The target is an HTH hxlR-type domain-containing protein from bacteria.

Target sequence: MTTRKENSVNLENEQALGNDCPFIFALSLMGKRWKPAILWKMTEGFYRFGEFKREIPQISEKMLTQHLRELEADGLITRTIYPEMPPRVEYALTKLGLSLQPVLEQLNSWGKVAKKIKNNI

Starting minibinder sequence: NSEFALFDDMSEEEKHRFVVKYARRFIKRQAERKGLSEEQIERILKEFDKEAAKRGSPSDFEDLSQYVNEFIEKFLKKQ

Here is the predicted structure of the unmutated complex.
Amino acid sequence: MTTRKENSVNLENEQALGNDCPFIFALSLMGKRWKPAILWKMTEGFYRFGEFKREIPQISEKMLTQHLRELEADGLITRTIYPEMPPRVEYALTKLGLSLQPVLEQLNSWGKVAKKIKNNI
Amino acid sequence: NSEFALFDDMSEEEKHRFVVKYARRFIKRQAERKGLSEEQIERILKEFDKEAAKRGSPSDFEDLSQYVNEFIEKFLKKQ
């Protein structure tokens, strides 16, 4: 896994290139390092910030916040704020976000095979 | 081209089952966070499965969090 930080300039460049290629467009929405991991955990039913941080311990809180904002802005997730004290924030997949689940399952399957091959070298 | 099990290639019934599966996991996680016992979680999930079979499941994901919260609260009131 890469540790390089992602930023809004990188996303803007990917969006500029993505109109002609569906694969590049998909990467502009979900191709940053932690976005597929967050979406994967959401398909497992996780829905709270603290749960994502616990399940993906390598992500910083700043990066998790940024990625959740970007996923919401791109229409892949929703954020609901309940006015409790302190406020309760819940995240859920949209229809578009949920449509990625078969893709994420295939990526997970490939990752299992790749991990075995790499461990046996 | 019959290549991939992509969401758009699924029938409406397959899409419904996929949505129900996600909602079920979401209910389970929320029930766990609210402190429901394993027995309560099994019962609430069975009740959800009955409602899903009636086509009463949500299809509007913007409302899913509210639906699940209300579903769990109704279950708790019945005891």

Every structure and every effect on binding described here is computed, not measured.

The predicted effect of R25Q/F61Y/E62R on binding is detrimental. In the starting binder, R25 hydrogen-bonds to the backbone of target T43 and rests against E44. Binder F61, in a loop, lies against target T94, K95 and L98, while its neighbor E62 only grazes target T78. The variant cannot be placed reliably on the target, so its contacts are unknown. The shorter glutamine may miss the backbone bond, but no single replacement can be blamed.

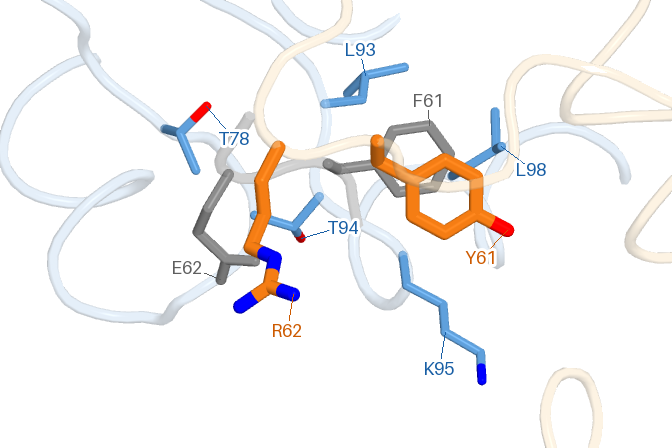
F61Y and E62R near target T78, T94, K95 and L98, with old side chains in gray, new ones in orange and target residues in blue. Dashes in these pictures mark polar contacts in a single prediction; the text goes by what most predictions agree on, which may be fewer bonds.

F7R/S65Y in the binder: likely a poorer binder than the parent sequence, which is still the starting one. Loop residue F7 sits against target S99, and S65, in helix 3, hydrogen-bonds to target Y82 and E90. No dependable model of the new complex emerges. A bulky tyrosine plausibly fits badly where a small serine makes close polar contacts.

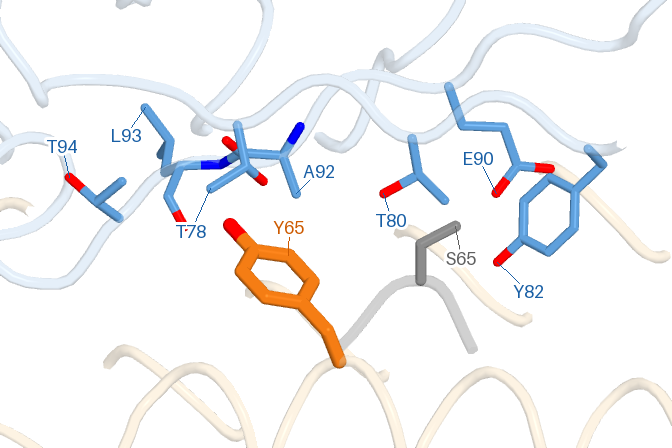
S65Y laid onto the parent's pose, near target T80, Y82 and E90.

The F26L/R29Y variant is one to drop, as it is predicted to bind worse. Both positions lie in binder helix 1. F26 leans on target Y47 and A92, while R29 runs along target G45, F46 and Y47 and donates a hydrogen bond to the E44 backbone. The variant's placement is uncertain, but a rigid tyrosine would probably struggle to follow the path of a flexible arginine.

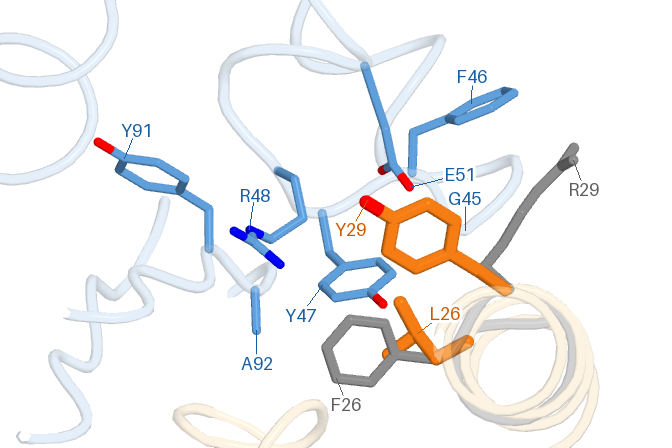
R29Y and F26L laid onto the parent's pose, beside target G45, F46, Y47 and A92.

The way I read the prediction, R29M/N69W is a loss for binding. Methionine keeps much of binder R29's length but has no side-chain donor for the target backbone. In helix 3, tryptophan replaces the compact amide of N69, which hydrogen-bonds to target R88 and E90. Either change could be costly, and there is no trustworthy bound structure to tell them apart.

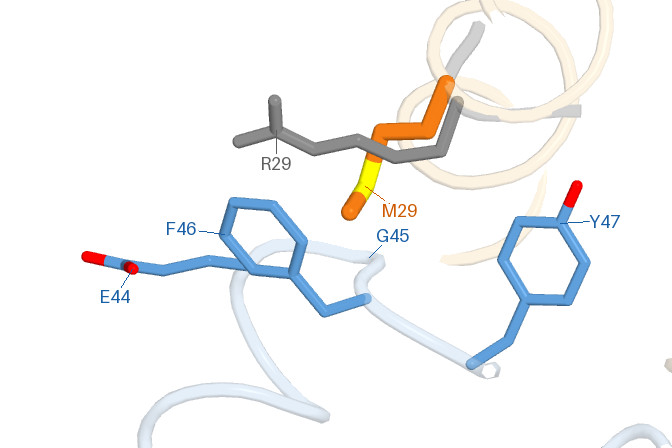
R29M laid onto the parent's pose, alongside target E44, G45, F46 and Y47.

If R33I/E62K is introduced, the computed verdict for binding is impairment. Binder R33, in helix 1, touches target R48 and sits near the positive charges of both R48 and R54, so removing its charge might seem helpful. Yet this design, which also reverses the charge at binder position 62, finds no convincing fit. The parent's contacts do not readily explain why.

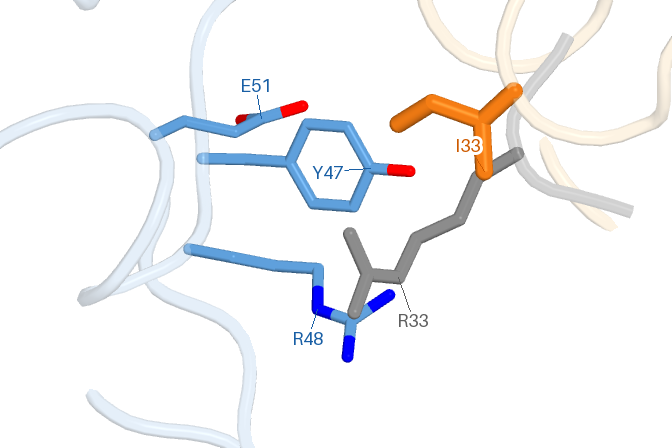
R33I near target Y47, R48 and E51.

The modelled effect of R29Q/R33A on binding is unfavorable. Both binder arginines give way to shorter, neutral residues, and the way the variant docks is unresolved. Glutamine can still donate a hydrogen bond but may not reach the backbone of target E44, and alanine leaves little to rest against target R48.

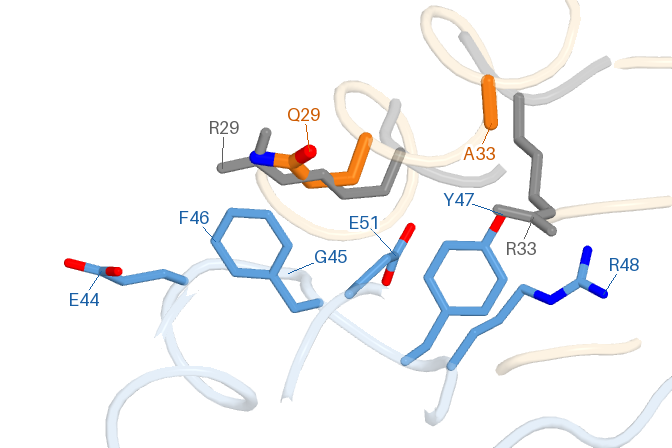
R29Q and R33A beside target E44 through R48 and E51.

R29K/E62D in the binder: expected to bind less well than the parent sequence. Both replacements preserve charge, yet the complex again cannot be modelled with confidence. Since binder E62 hardly reaches target T78, I suspect position 29, where arginine's flat guanidinium group and longer reach may matter beyond its charge. The paired change leaves that unproven.

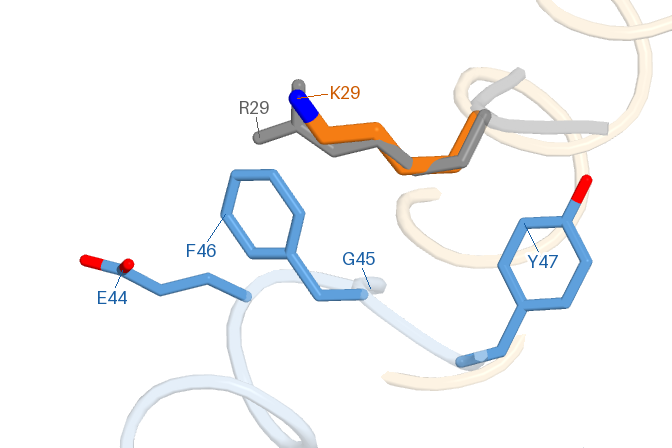
R29K next to target E44, G45, F46 and Y47.

The R33Q/N69W variant is set aside, with weaker predicted binding. Glutamine removes the like-charge pairing of binder R33 with target R48 and R54, while tryptophan puts a large ring where binder N69 bonds to target R88 and E90. The new contacts cannot be established. Both designs containing N69W fare worse, which casts suspicion on it without isolating it.

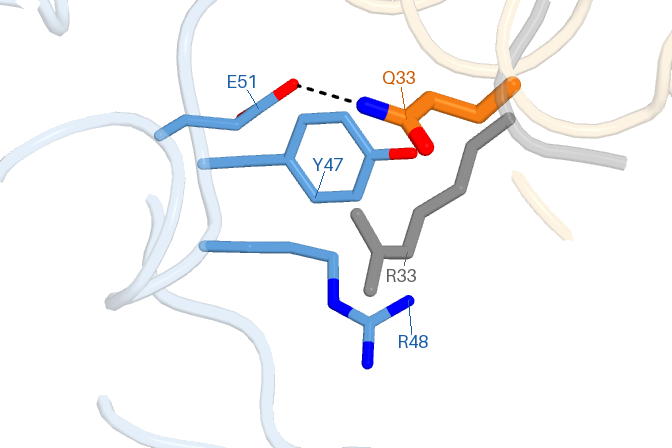
R33Q with target Y47, R48 and E51.

As I see it, S59D/D63N is a predicted gain for binding. Neither of these binder loop positions has a steady target contact beforehand, and D59 still has none. N63, however, now hydrogen-bonds to T80 on a target strand. A neutral amide can both donate to and accept from a threonine hydroxyl, which may explain the gain, although S59D could contribute indirectly. Both replacements enter the parent sequence.

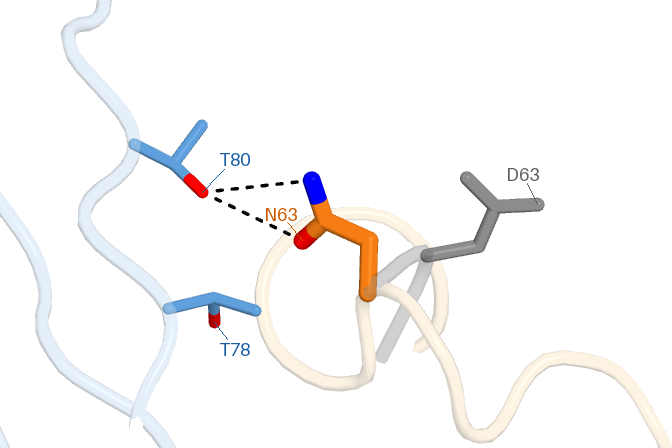
D63N near target T78 and T80.

If R29M/N69R is introduced into this new parent, the forecast is a large impairment of binding. Binder N69 here hydrogen-bonds to target Y82, R88 and E90. Arginine is much longer and could bring a positive charge up against R88, while methionine again removes the binder's side-chain donor near target E44. These explanations are inferences, since the variant has no reliable docked arrangement.

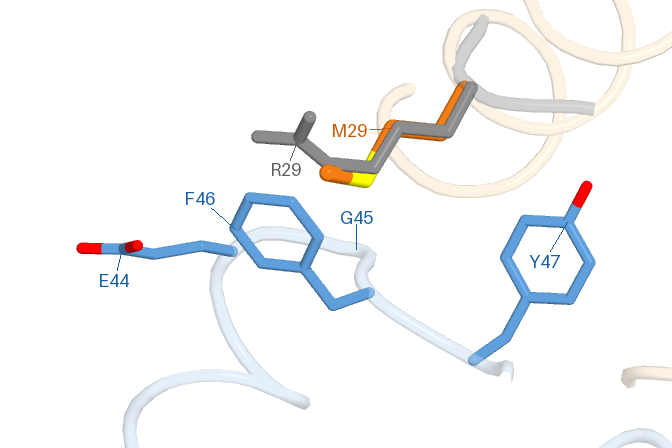
R29M laid onto the parent's pose, with target E44 through Y47.

The predicted effect of Y22L/F61L/N63Q on binding is strongly detrimental. Binder Y22, in helix 1, does double duty: its ring nestles against target L93 and L98, and it hydrogen-bonds to the L93 backbone. Leucine has no hydroxyl for that bond. The design also removes the F61 ring from beside target T94 and K95 and lengthens the amide that meets target T80. With no credible complex to inspect, the loss cannot be apportioned.

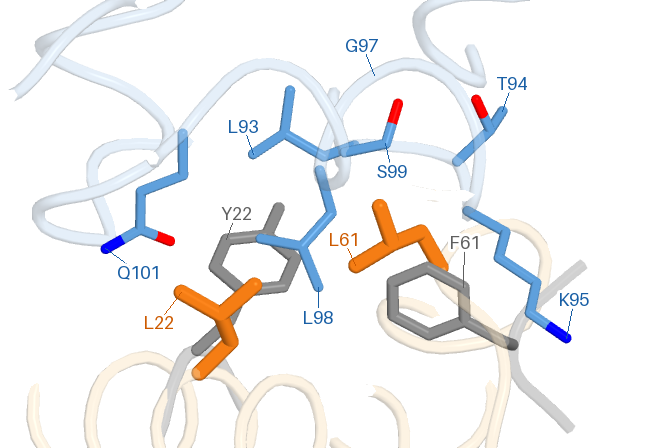
Y22L and F61L laid onto the parent's pose, near target L93, T94, K95 and L98.

F61L/E62D in the binder: likely a weaker binder than the parent sequence. Locally, the changes look harmless. L61 keeps contact with target T94 and K95 and adds L98, and D62 settles against target T78, which E62 only brushed. But the hydrogen bond from binder N63 to target T80 disappears, suggesting that changes in this loop can disturb a useful neighbor.

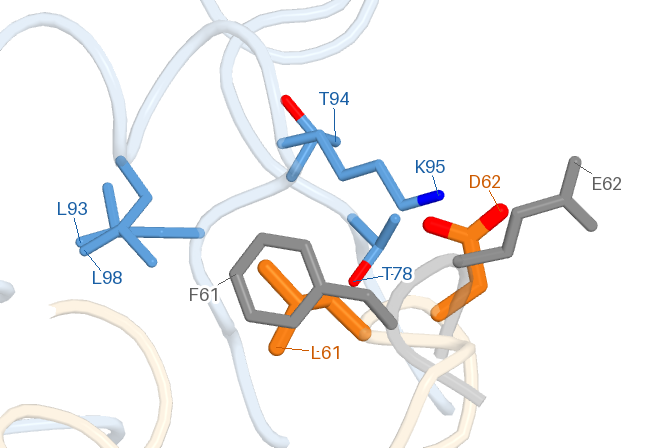
F61L and E62D beside target T78, T94, K95 and L98.

The Q30K/L64F variant is a keeper, predicted to bind the target better. In helix 1, K30 stays against target Y47 and turns glutamine's hydrogen bond with target E90 into a salt bridge, though it also comes near the positive R88. In helix 3, F64 only skims target A92 and L93. Elsewhere, binder K21 gains a salt bridge to target E105, and binder K34 is no longer close to target R88. These electrostatic changes may outweigh the hydrogen bonds lost between the binder's S65 backbone and target Y82, and between binder N69 and target R88. Both replacements are carried forward.

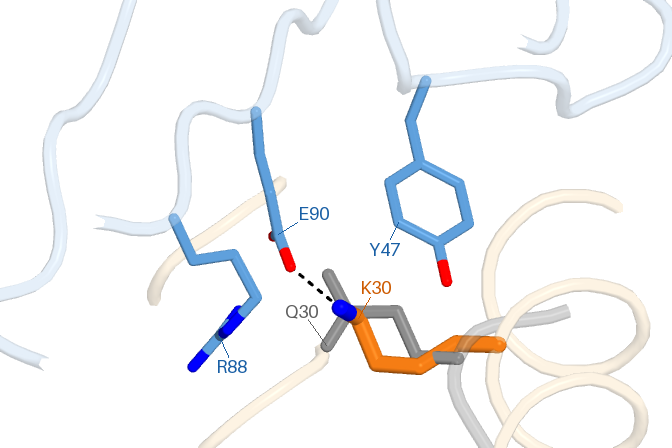
Q30K among target Y47, R88 and E90.

By my reading, F18L/F26V is a gain in computed binding. Both helix 1 rings become smaller aliphatic side chains. L18 keeps contact with Q101 and P102 on a target helix and also meets L98, while V26 lies against target G45 instead of Y47 and A92. Less bulk may let the binder helix seat more comfortably, though the contacts do not show which replacement matters. The pair joins the parent sequence.

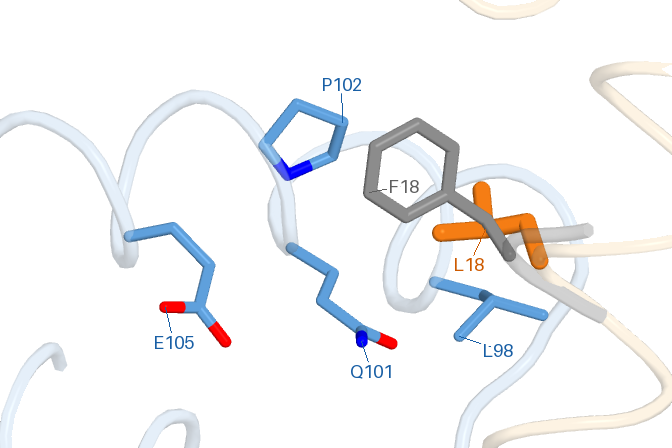
F18L facing target L98, Q101, P102 and E105.

If F7W/A23L/Q66V is introduced, the predicted verdict for binding is improvement. The replaced residues offer little explanation: W7 touches target K95 and S99 as F7 did, position 23 makes no lasting target contact either way, and V66 loses a backbone hydrogen bond to target Y82, now barely reaching it. Around them, the interface shifts. Binder D59 gains a backbone hydrogen bond to target K95, binder F64 settles against that lysine, and binder N63 bonds to target T80 again, while binder F61 leaves target T94, K95 and L98. The benefit may come from this rearrangement, and all three replacements are kept.

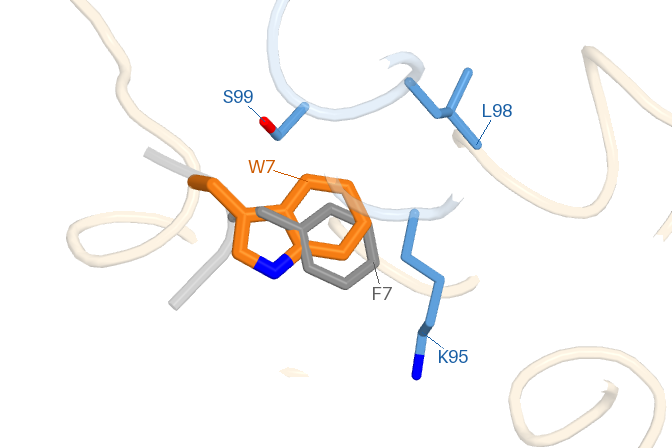
F7W near target K95, L98 and S99.

The computed effect of K30Y/V66M on binding is detrimental. Y30 still lies against target Y47 but cannot form lysine's salt bridge with target E90, and M66 has no persistent contact. The binder gains some packing elsewhere, but its W7 loses target S99, its V19 loses target L98, and its D59 loses the bond to target K95. Since both glutamine and lysine at position 30 engage E90, giving up that link is a plausible part of the cost. The parent sequence stays.

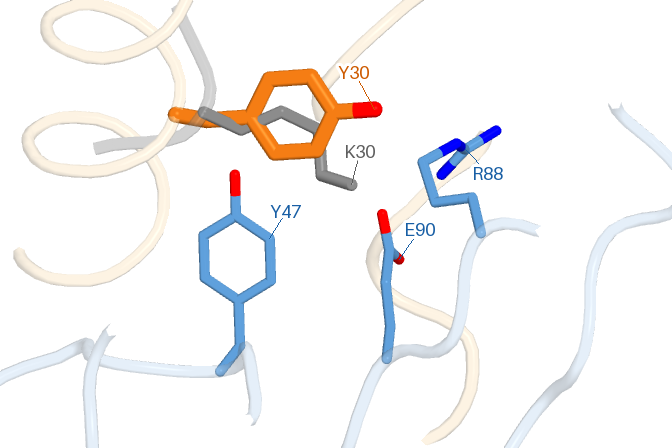
K30Y with target Y47, R88 and E90.

F4L/L18T/V26G in the binder: likely a poorer binder than the parent sequence. Loop residue L4 picks up target L96, and binder W7 adds target L98. However, T18 trades target P102 for L98, G26 scarcely reaches target G45, and the binder's S65 backbone loses its bond to target Y82. Positions 18 and 26 accepted smaller side chains earlier, so this may be a step too far: threonine offers less nonpolar surface, and glycine tends to destabilize helices.

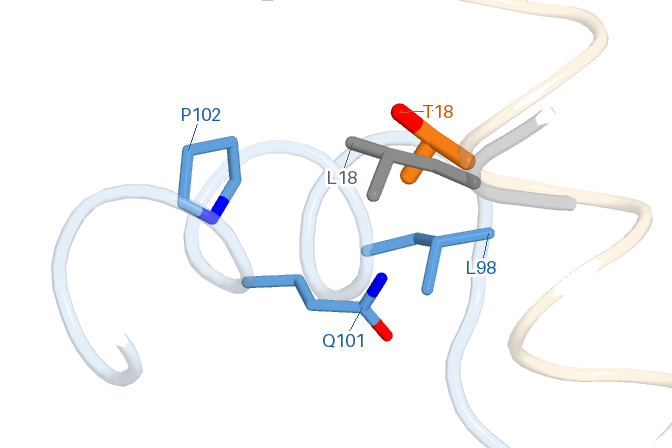
L18T beside target L98, Q101 and P102.

The best design overall carries F7W/F18L/A23L/F26V/Q30K/S59D/D63N/L64F/Q66V. It is predicted to bind far better than the starting sequence, and its interface is modelled with confidence.

Final sequence: NSEFALWDDMSEEEKHRLVVKYLRRVIKRKAERKGLSEEQIERILKEFDKEAAKRGSPDDFENFSVYVNEFIEKFLKKQ

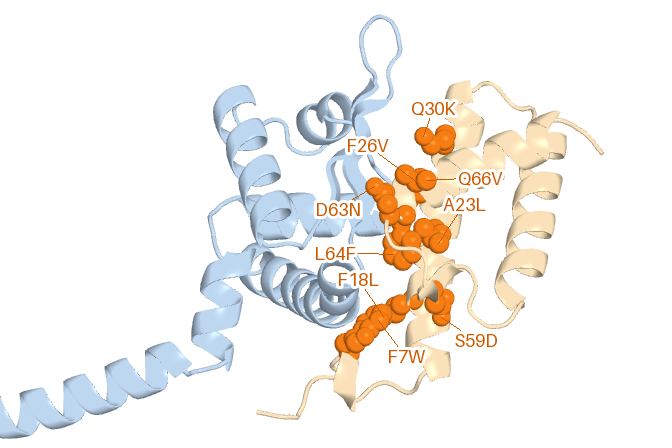
The whole final complex, with the target in pale blue, the binder in pale orange and side chains that differ from the start as orange spheres.

Against this target, the predictions favor a first helix that combines moderate nonpolar bulk with hydrogen bonds to the target's backbone. Binder L18 and V19 cover target L98, Q101 and P102, with W7 and M10 contributing from the loop, while V26 meets target G45. Tyrosine at 22 and arginines at 25 and 29 bond to the backbones of target L93, T43 and E44, respectively. Positive side chains at binder positions 21, 30 and 33 pair with target E105, E90 and E51.

Along the target's strands, the predictions favor compact polar residues: binder N63 for target T80, S65 for target Y82 and E90, and N69 for target Y82, R88 and E90. Nearby, the binder's F64 ring and a backbone hydrogen bond involving D59 engage target K95.

The predictions argue against replacing binder Y22, R25, R29 or R33, putting large side chains at 65 or 69, breaking the link from position 30 to target E90, or trimming 18 and 26 down to threonine and glycine. Every design changes several residues at once, so these preferences are inferred from combinations, with the case for keeping R29 recurring most often.